# Substitutions in a minibinder against a DUF6894 family protein

The target is a DUF6894 family protein from Lichenihabitans sp. Uapishka_5.

Target sequence: MPFLFIHLRDSEYCARDEGAEFDTPEAALAFGVKGAVALASEEIGKGHQGTAIVVNIEQEDGTRLLTSAVAVSVSPLMAVESYDIILQ

Starting minibinder: QRRLSERAERLARLAIRALRDLADELERLLADEPDVAVTAAVVIEDPDGRRVTAVFRFRIRDAREFLRR

Modelled complex:
Amino acid sequence: MPFLFIHLRDSEYCARDEGAEFDTPEAALAFGVKGAVALASEEIGKGHQGTAIVVNIEQEDGTRLLTSAVAVSVSPLMAVESYDIILQ
Amino acid sequence: QRRLSERAERLARLAIRALRDLADELERLLADEPDVAVTAAVVIEDPDGRRVTAVFRFRIRDAREFLRR
Repeated sequence: MPFLFIHLRDSEYCARDEGAEFDTPEAALAFGVKGAVALASEEIGKGHQGTAIVVNIEQEDGTRLLTSAVAVSVSPLMAVESYDIILQ
Repeated sequence: QRRLSERAERLARLAIRALRDLADELERLLADEPDVAVTAAVVIEDPDGRRVTAVFRFRIRDAREFLRR
């Protein structure tokens, strides 16, 4: 069971955890992305118009296994259509 | 190719779940905000350069103000 590190950062802050055991890098990413969603929501809740959080999953030696970015933008209402983009 | 498709599908599901969670949080946090729209994106990349991108846009009050009139 690999011991993996979750690194979260935005334009102002950088946070890295102490590491934990995860079944897979994807499981670690799921955990880290939940944190990024919380951080992004908090920034928007404070009144920021946008934020982007980068999540990196790393091994002890610093090897990057997966990366994610969670980005949010809030703008004045205009004609907006909701849609998802699915990976092929 | 099957392995690649399966991993890509798992990463896509992760991205979509993250967007749904984010949308739920933002709808709650912005419930009292007039006339805002939200665009959110989740991108996932592995070291081999495979990338998953999911984008979601929604209006906090898209039908409410219009339908009441």

All structures and binding changes described here are computational predictions, not experimental observations.

## Trial 1: E25->R + A54->L

The E25->R + A54->L variant is predicted to be better able to bind the target. In the binder's first helix, E25 only grazes target S41, whereas R25 lies against A38 and S41. In the second strand, L54 packs against target I85, which alanine hardly reaches. Both longer side chains plausibly bury more surface, although their contributions cannot be separated. This variant becomes the parent sequence.

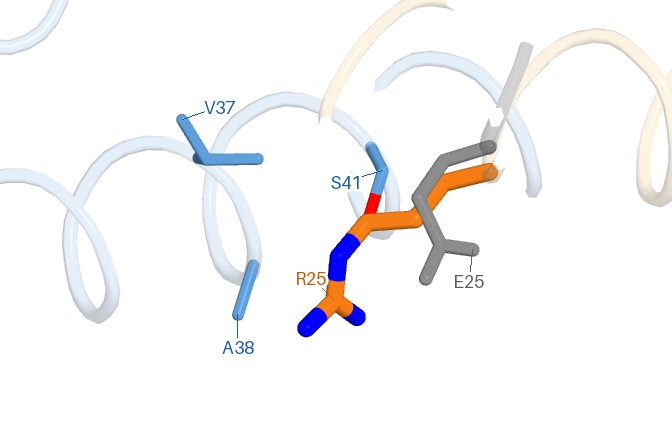
E25->R beside target V37, A38 and S41, with the old side chain in gray, the new one in orange and target residues in blue. Each close-up shows one of several predicted models, with close polar atoms joined by dashes; the discussion ignores those that don't recur across predictions.

## Trial 2: L26->Q

Predicted affinity after L26->Q stands far below that of the parent sequence. Binder L26, in the first helix, rests against S41 and I44 of a target helix. With glutamine, the complex cannot be reliably modelled, probably because a polar amide suits this largely nonpolar site poorly. L26 is retained.

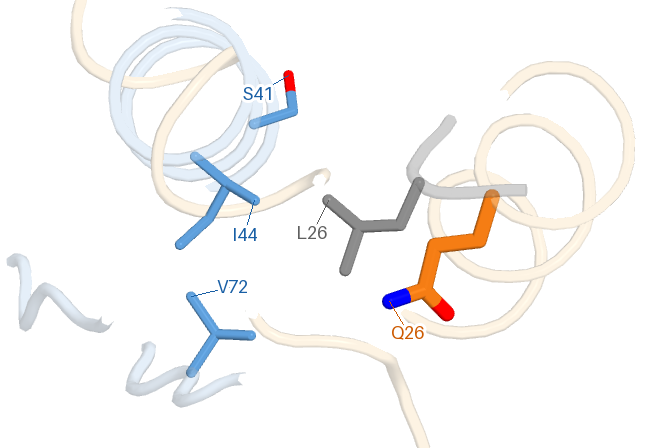
L26->Q near target S41, I44 and V72, with the variant laid onto the earlier pose.

## Trial 3: E45->P + F58->H

The binder carrying E45->P + F58->H greatly underperforms the parent sequence in predicted binding. E45, in the first strand, forms a backbone hydrogen bond with target T67. Proline, which has no amide hydrogen, loses that bond and instead touches target L29 and L66. In the second strand, H58 loses the faint contact of F58 with target E81. Broken strand pairing is a likely cause, but either substitution could contribute, and neither is kept.

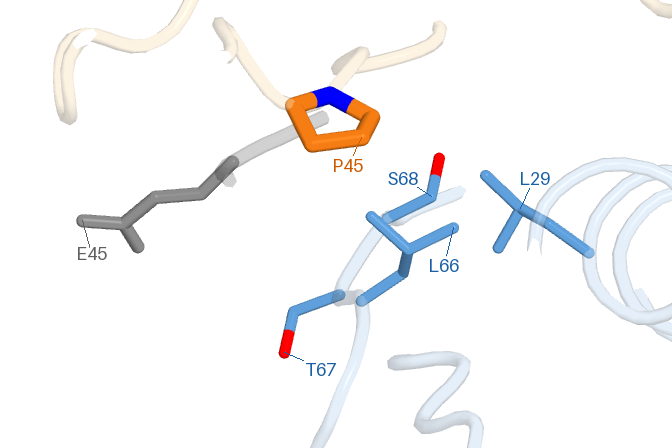
E45->P with target L29, L66, T67 and S68.

## Trial 4: R51->Q

Incorporating R51->Q is expected to leave affinity about the same. R51, in the second strand, lies against the target's terminal Q88 and hydrogen-bonds to it through the backbone. Q51 makes no lasting contact, and neighboring contacts with target I85, I86 and L87 also disappear. This suggests that the end of the target's tail contributes little. The parent sequence is unchanged.

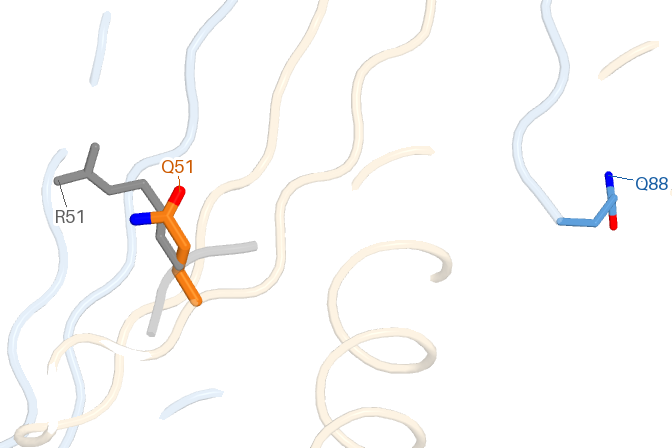
R51->Q beside target Q88.

## Trial 5: R50->K

The R50->K variant is predicted to be just as able to bind the target. R50, in the second strand, only brushes target Q88, and lysine keeps the charge without a persistent contact. Several nearby contacts with the target's tail again lapse at no apparent cost. R50 stays.

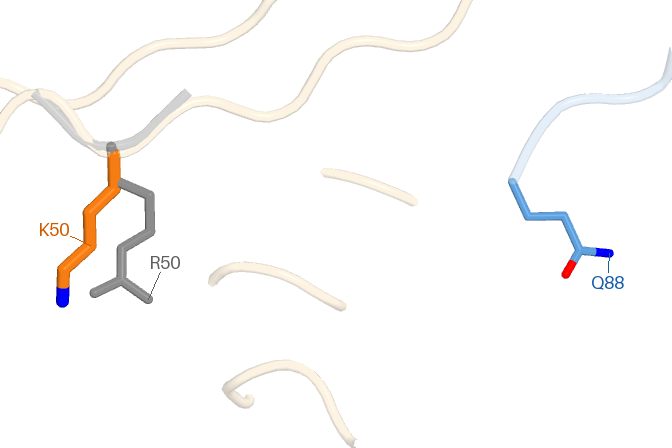
R50->K beside target Q88.

## Trial 6: L54->Y + R57->M

Computed affinity after L54->Y + R57->M falls below that of the parent sequence. In the second strand, L54 loses its packing against target I85 and R57 its backbone hydrogen bond with S82, and neither replacement engages the target steadily. Methionine also removes a positive charge facing an acidic stretch of the tail, which may matter, but this trial cannot apportion the loss. Both substitutions are discarded.

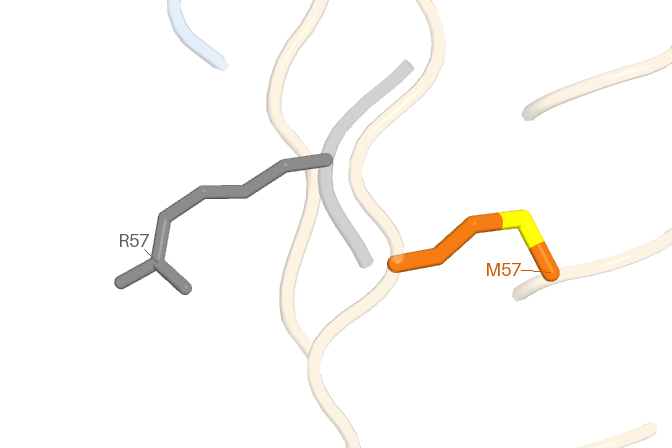
R57->M with the old binder laid onto the new pose, where no target residue is close enough to be drawn.

## Trial 7: L22->H

The binder carrying L22->H is modelled to bind far more weakly than the parent sequence. L22, in the first helix, sits against target V37 and S41, and the histidine variant yields no dependable binding arrangement. A rigid, polar ring probably fits badly where leucine covers a nonpolar surface. L22 is retained.

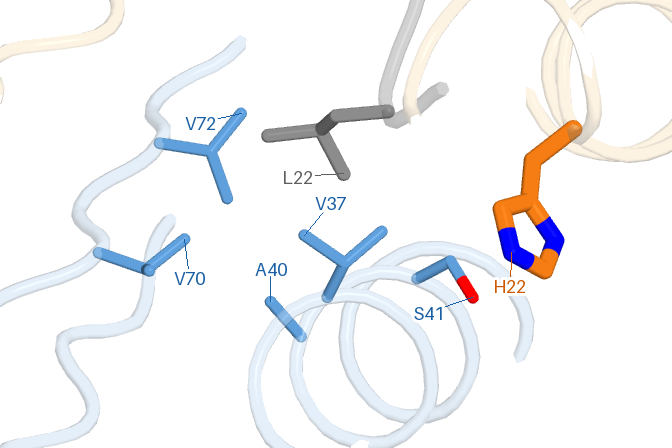
L22->H among target V37, A40, S41, V70 and V72, with the variant laid onto the earlier pose.

## Trial 8: P47->K

Incorporating P47->K does not appreciably alter predicted affinity. P47, in the loop between the binder's strands, contacts target L65. Lysine preserves that contact and adds a backbone hydrogen bond to L65, while contacts with target I86, L87 and Q88 are lost. The new bond brings no net gain, and the substitution is not adopted.

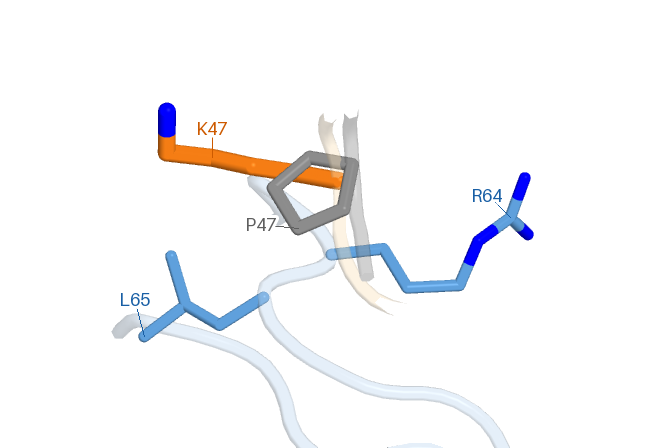
P47->K beside target R64 and L65.

## Trial 9: I44->R + D46->I

The I44->R + D46->I variant is predicted to be less able to bind the target. Both positions lie in the first strand. Arginine still reaches target L29, as I44 does, but brings a charge to a hydrophobic contact. I46 loses the light contact of D46 with target L65 and L66. The backbone bond from binder E45 to target T67 also disappears, so this end of the strand pairing may be loosened. Neither substitution is carried forward.

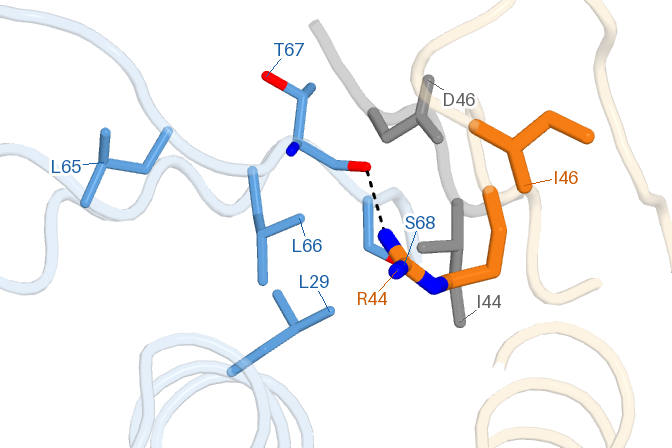
I44->R + D46->I with target L29, L65, L66, T67 and S68.

## Trial 10: P47->E

Predicted affinity after P47->E stands above that of the parent sequence. Glutamate exchanges proline's packing against target L65 for a backbone hydrogen bond, and some tail contacts are lost. Lysine forms the same bond without benefit, so the bond alone does not explain the gain. A negative charge may better suit the nearby target R64, although no salt bridge is seen. E47 joins the parent sequence.

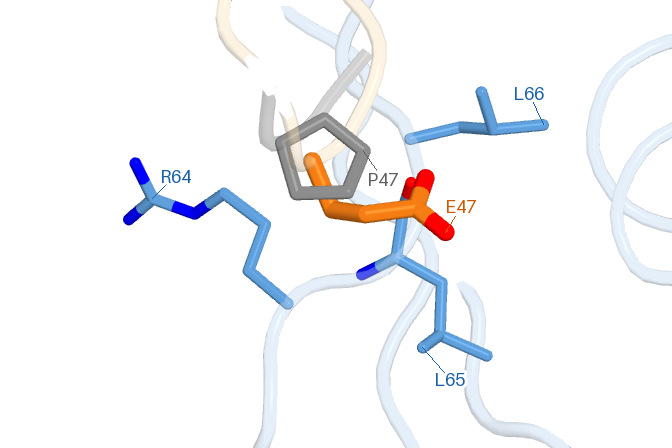
P47->E beside target R64, L65 and L66.

## Trial 11: A40->V

The binder carrying A40->V roughly matches the parent sequence in predicted binding. A40, in the first strand, lies just within reach of target A71 and V72, and valine packs more fully against V72. Binder L26 also gains contact with V72, while binder V36 loses target V74, so the changes may offset each other. A40 stays.

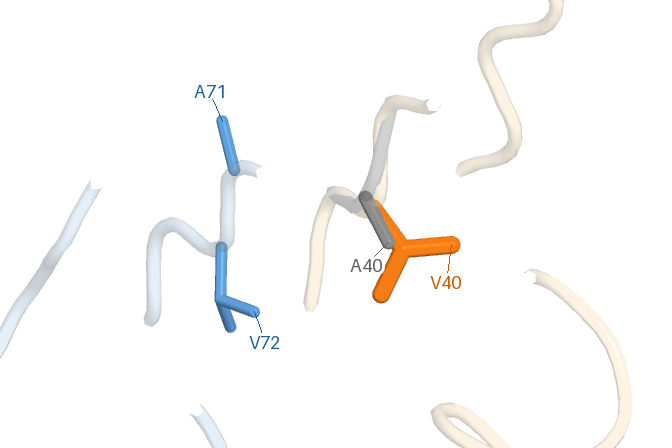
A40->V beside target A71 and V72.

## Trial 12: L11->V

Incorporating L11->V is expected to reduce affinity. L11, in the first helix, lightly touches target E26 and L29, and the shorter valine makes no stable contact. So small a contact change does not readily explain the loss, though valine's weaker preference for helices may contribute. L11 is retained.

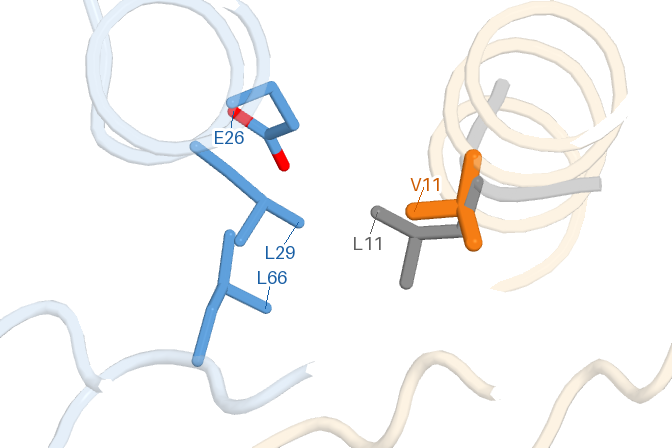
L11->V near target E26, L29 and L66.

## Trial 13: V38->A

The V38->A variant is predicted to bind about as well as the parent sequence. V38, in the first strand, skims target V72, S73 and V74, and alanine still skims the last two. The side chain appears to contribute little to this stretch, where the flanking residues pair through the backbone. The substitution is not kept.

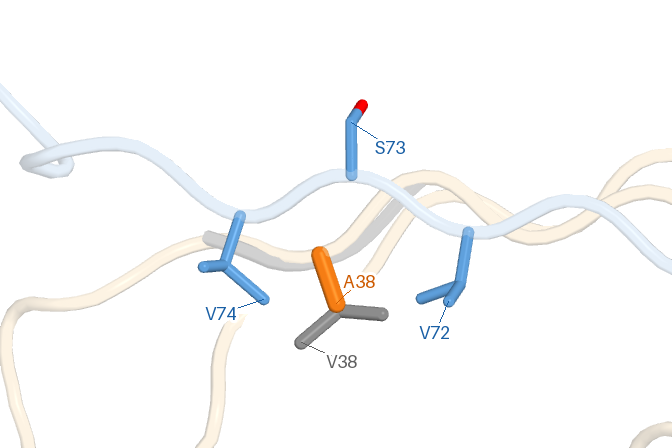
V38->A beside target V72, S73 and V74.

## Trial 14: V36->Q

Computed affinity after V36->Q rises above that of the parent sequence. V36, in the loop before the first strand, lies against target V74. Glutamine gives up that contact and hydrogen-bonds to the backbone of target S75. Its long, polar side chain plausibly secures this end of the paired strands. Q36 enters the parent sequence.

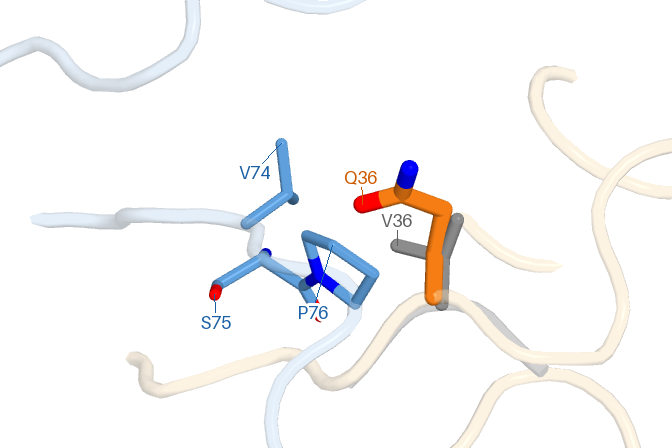
V36->Q beside target V74, S75 and P76.

## Trial 15: L54->Y

The binder carrying L54->Y alone is on a par with the parent sequence in predicted binding. Tyrosine contacts target I86 where leucine contacts I85, so the tail appears to accommodate either large side chain. This points toward R57->M as the liability in trial 6, although the parent sequence has since changed. L54 stays.

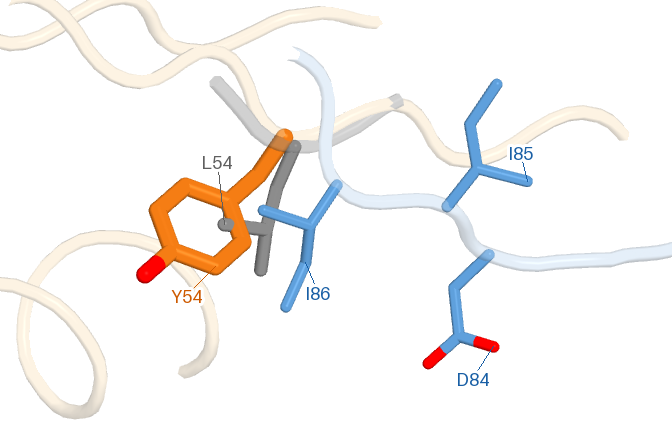
L54->Y beside target D84, I85 and I86.

## Trial 16: L11->M + F66->D

Incorporating L11->M + F66->D sharply reduces predicted affinity. Methionine loses the light contacts of L11 with target E26 and L29. F66, in the second helix, rests against target E81, and aspartate abolishes that contact while introducing a like charge. Repulsion or poorer packing within the binder could be responsible, but position 11 is also sensitive, so the cause remains unresolved. Both substitutions are dropped.

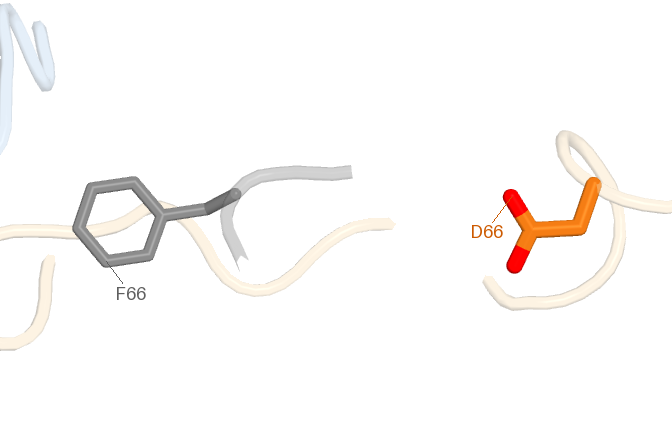
F66->D with the old binder laid onto the new pose, where no target residue is close enough to be drawn.

## Final design

The best design carries E25->R + V36->Q + P47->E + A54->L. It is predicted to bind far better than the starting minibinder, with a confidently modelled interface.

Final sequence: QRRLSERAERLARLAIRALRDLADRLERLLADEPDQAVTAAVVIEDEDGRRVTLVFRFRIRDAREFLRR

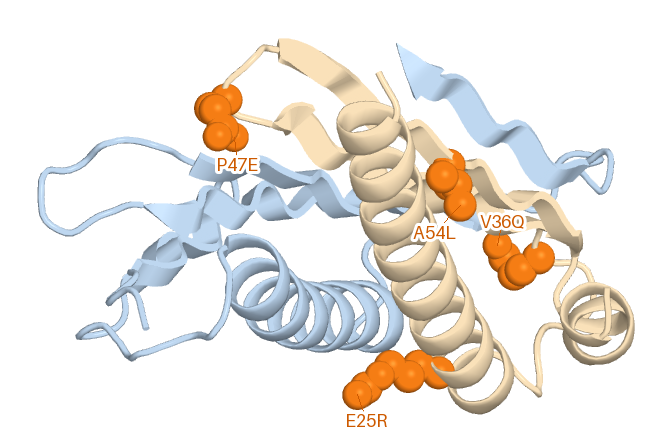
The whole final complex, with the target in pale blue, the binder in pale orange and side chains that differ from the start as orange spheres.

## What the target wants from a binder

The predictions favor a helix that presents nonpolar side chains to the target's helical surface. Binder L22 and L26 cover target V37, S41 and I44, and the polar replacements tested there are among the most damaging. Binder L14, L29 and L30 extend this surface, while R7 and R10 form salt bridges with target E26. Leucine is preferred to valine at binder position 11.

They also favor an unbroken strand, binder A37 to E45, paired through its backbone with target S75 to T67. Modest size changes at binder positions 38 and 40 are tolerated, whereas variants with proline at 45, or with arginine at 44 and isoleucine at 46, fare worse. The flanking loops benefit from glutamine at 36, which reaches the backbone of target S75, and glutamate at 47, near target R64.

Along the target's tail, the predictions favor keeping binder R57, which meets S82 and D84 in the final model, and F66, which meets E81, although neither is tested alone. The long side chains of binder R25 and L54 help as a pair, and tyrosine also serves at 54. Contacts with the tip of the tail, target I86 to Q88, appear dispensable and are a poor guide to predicted affinity.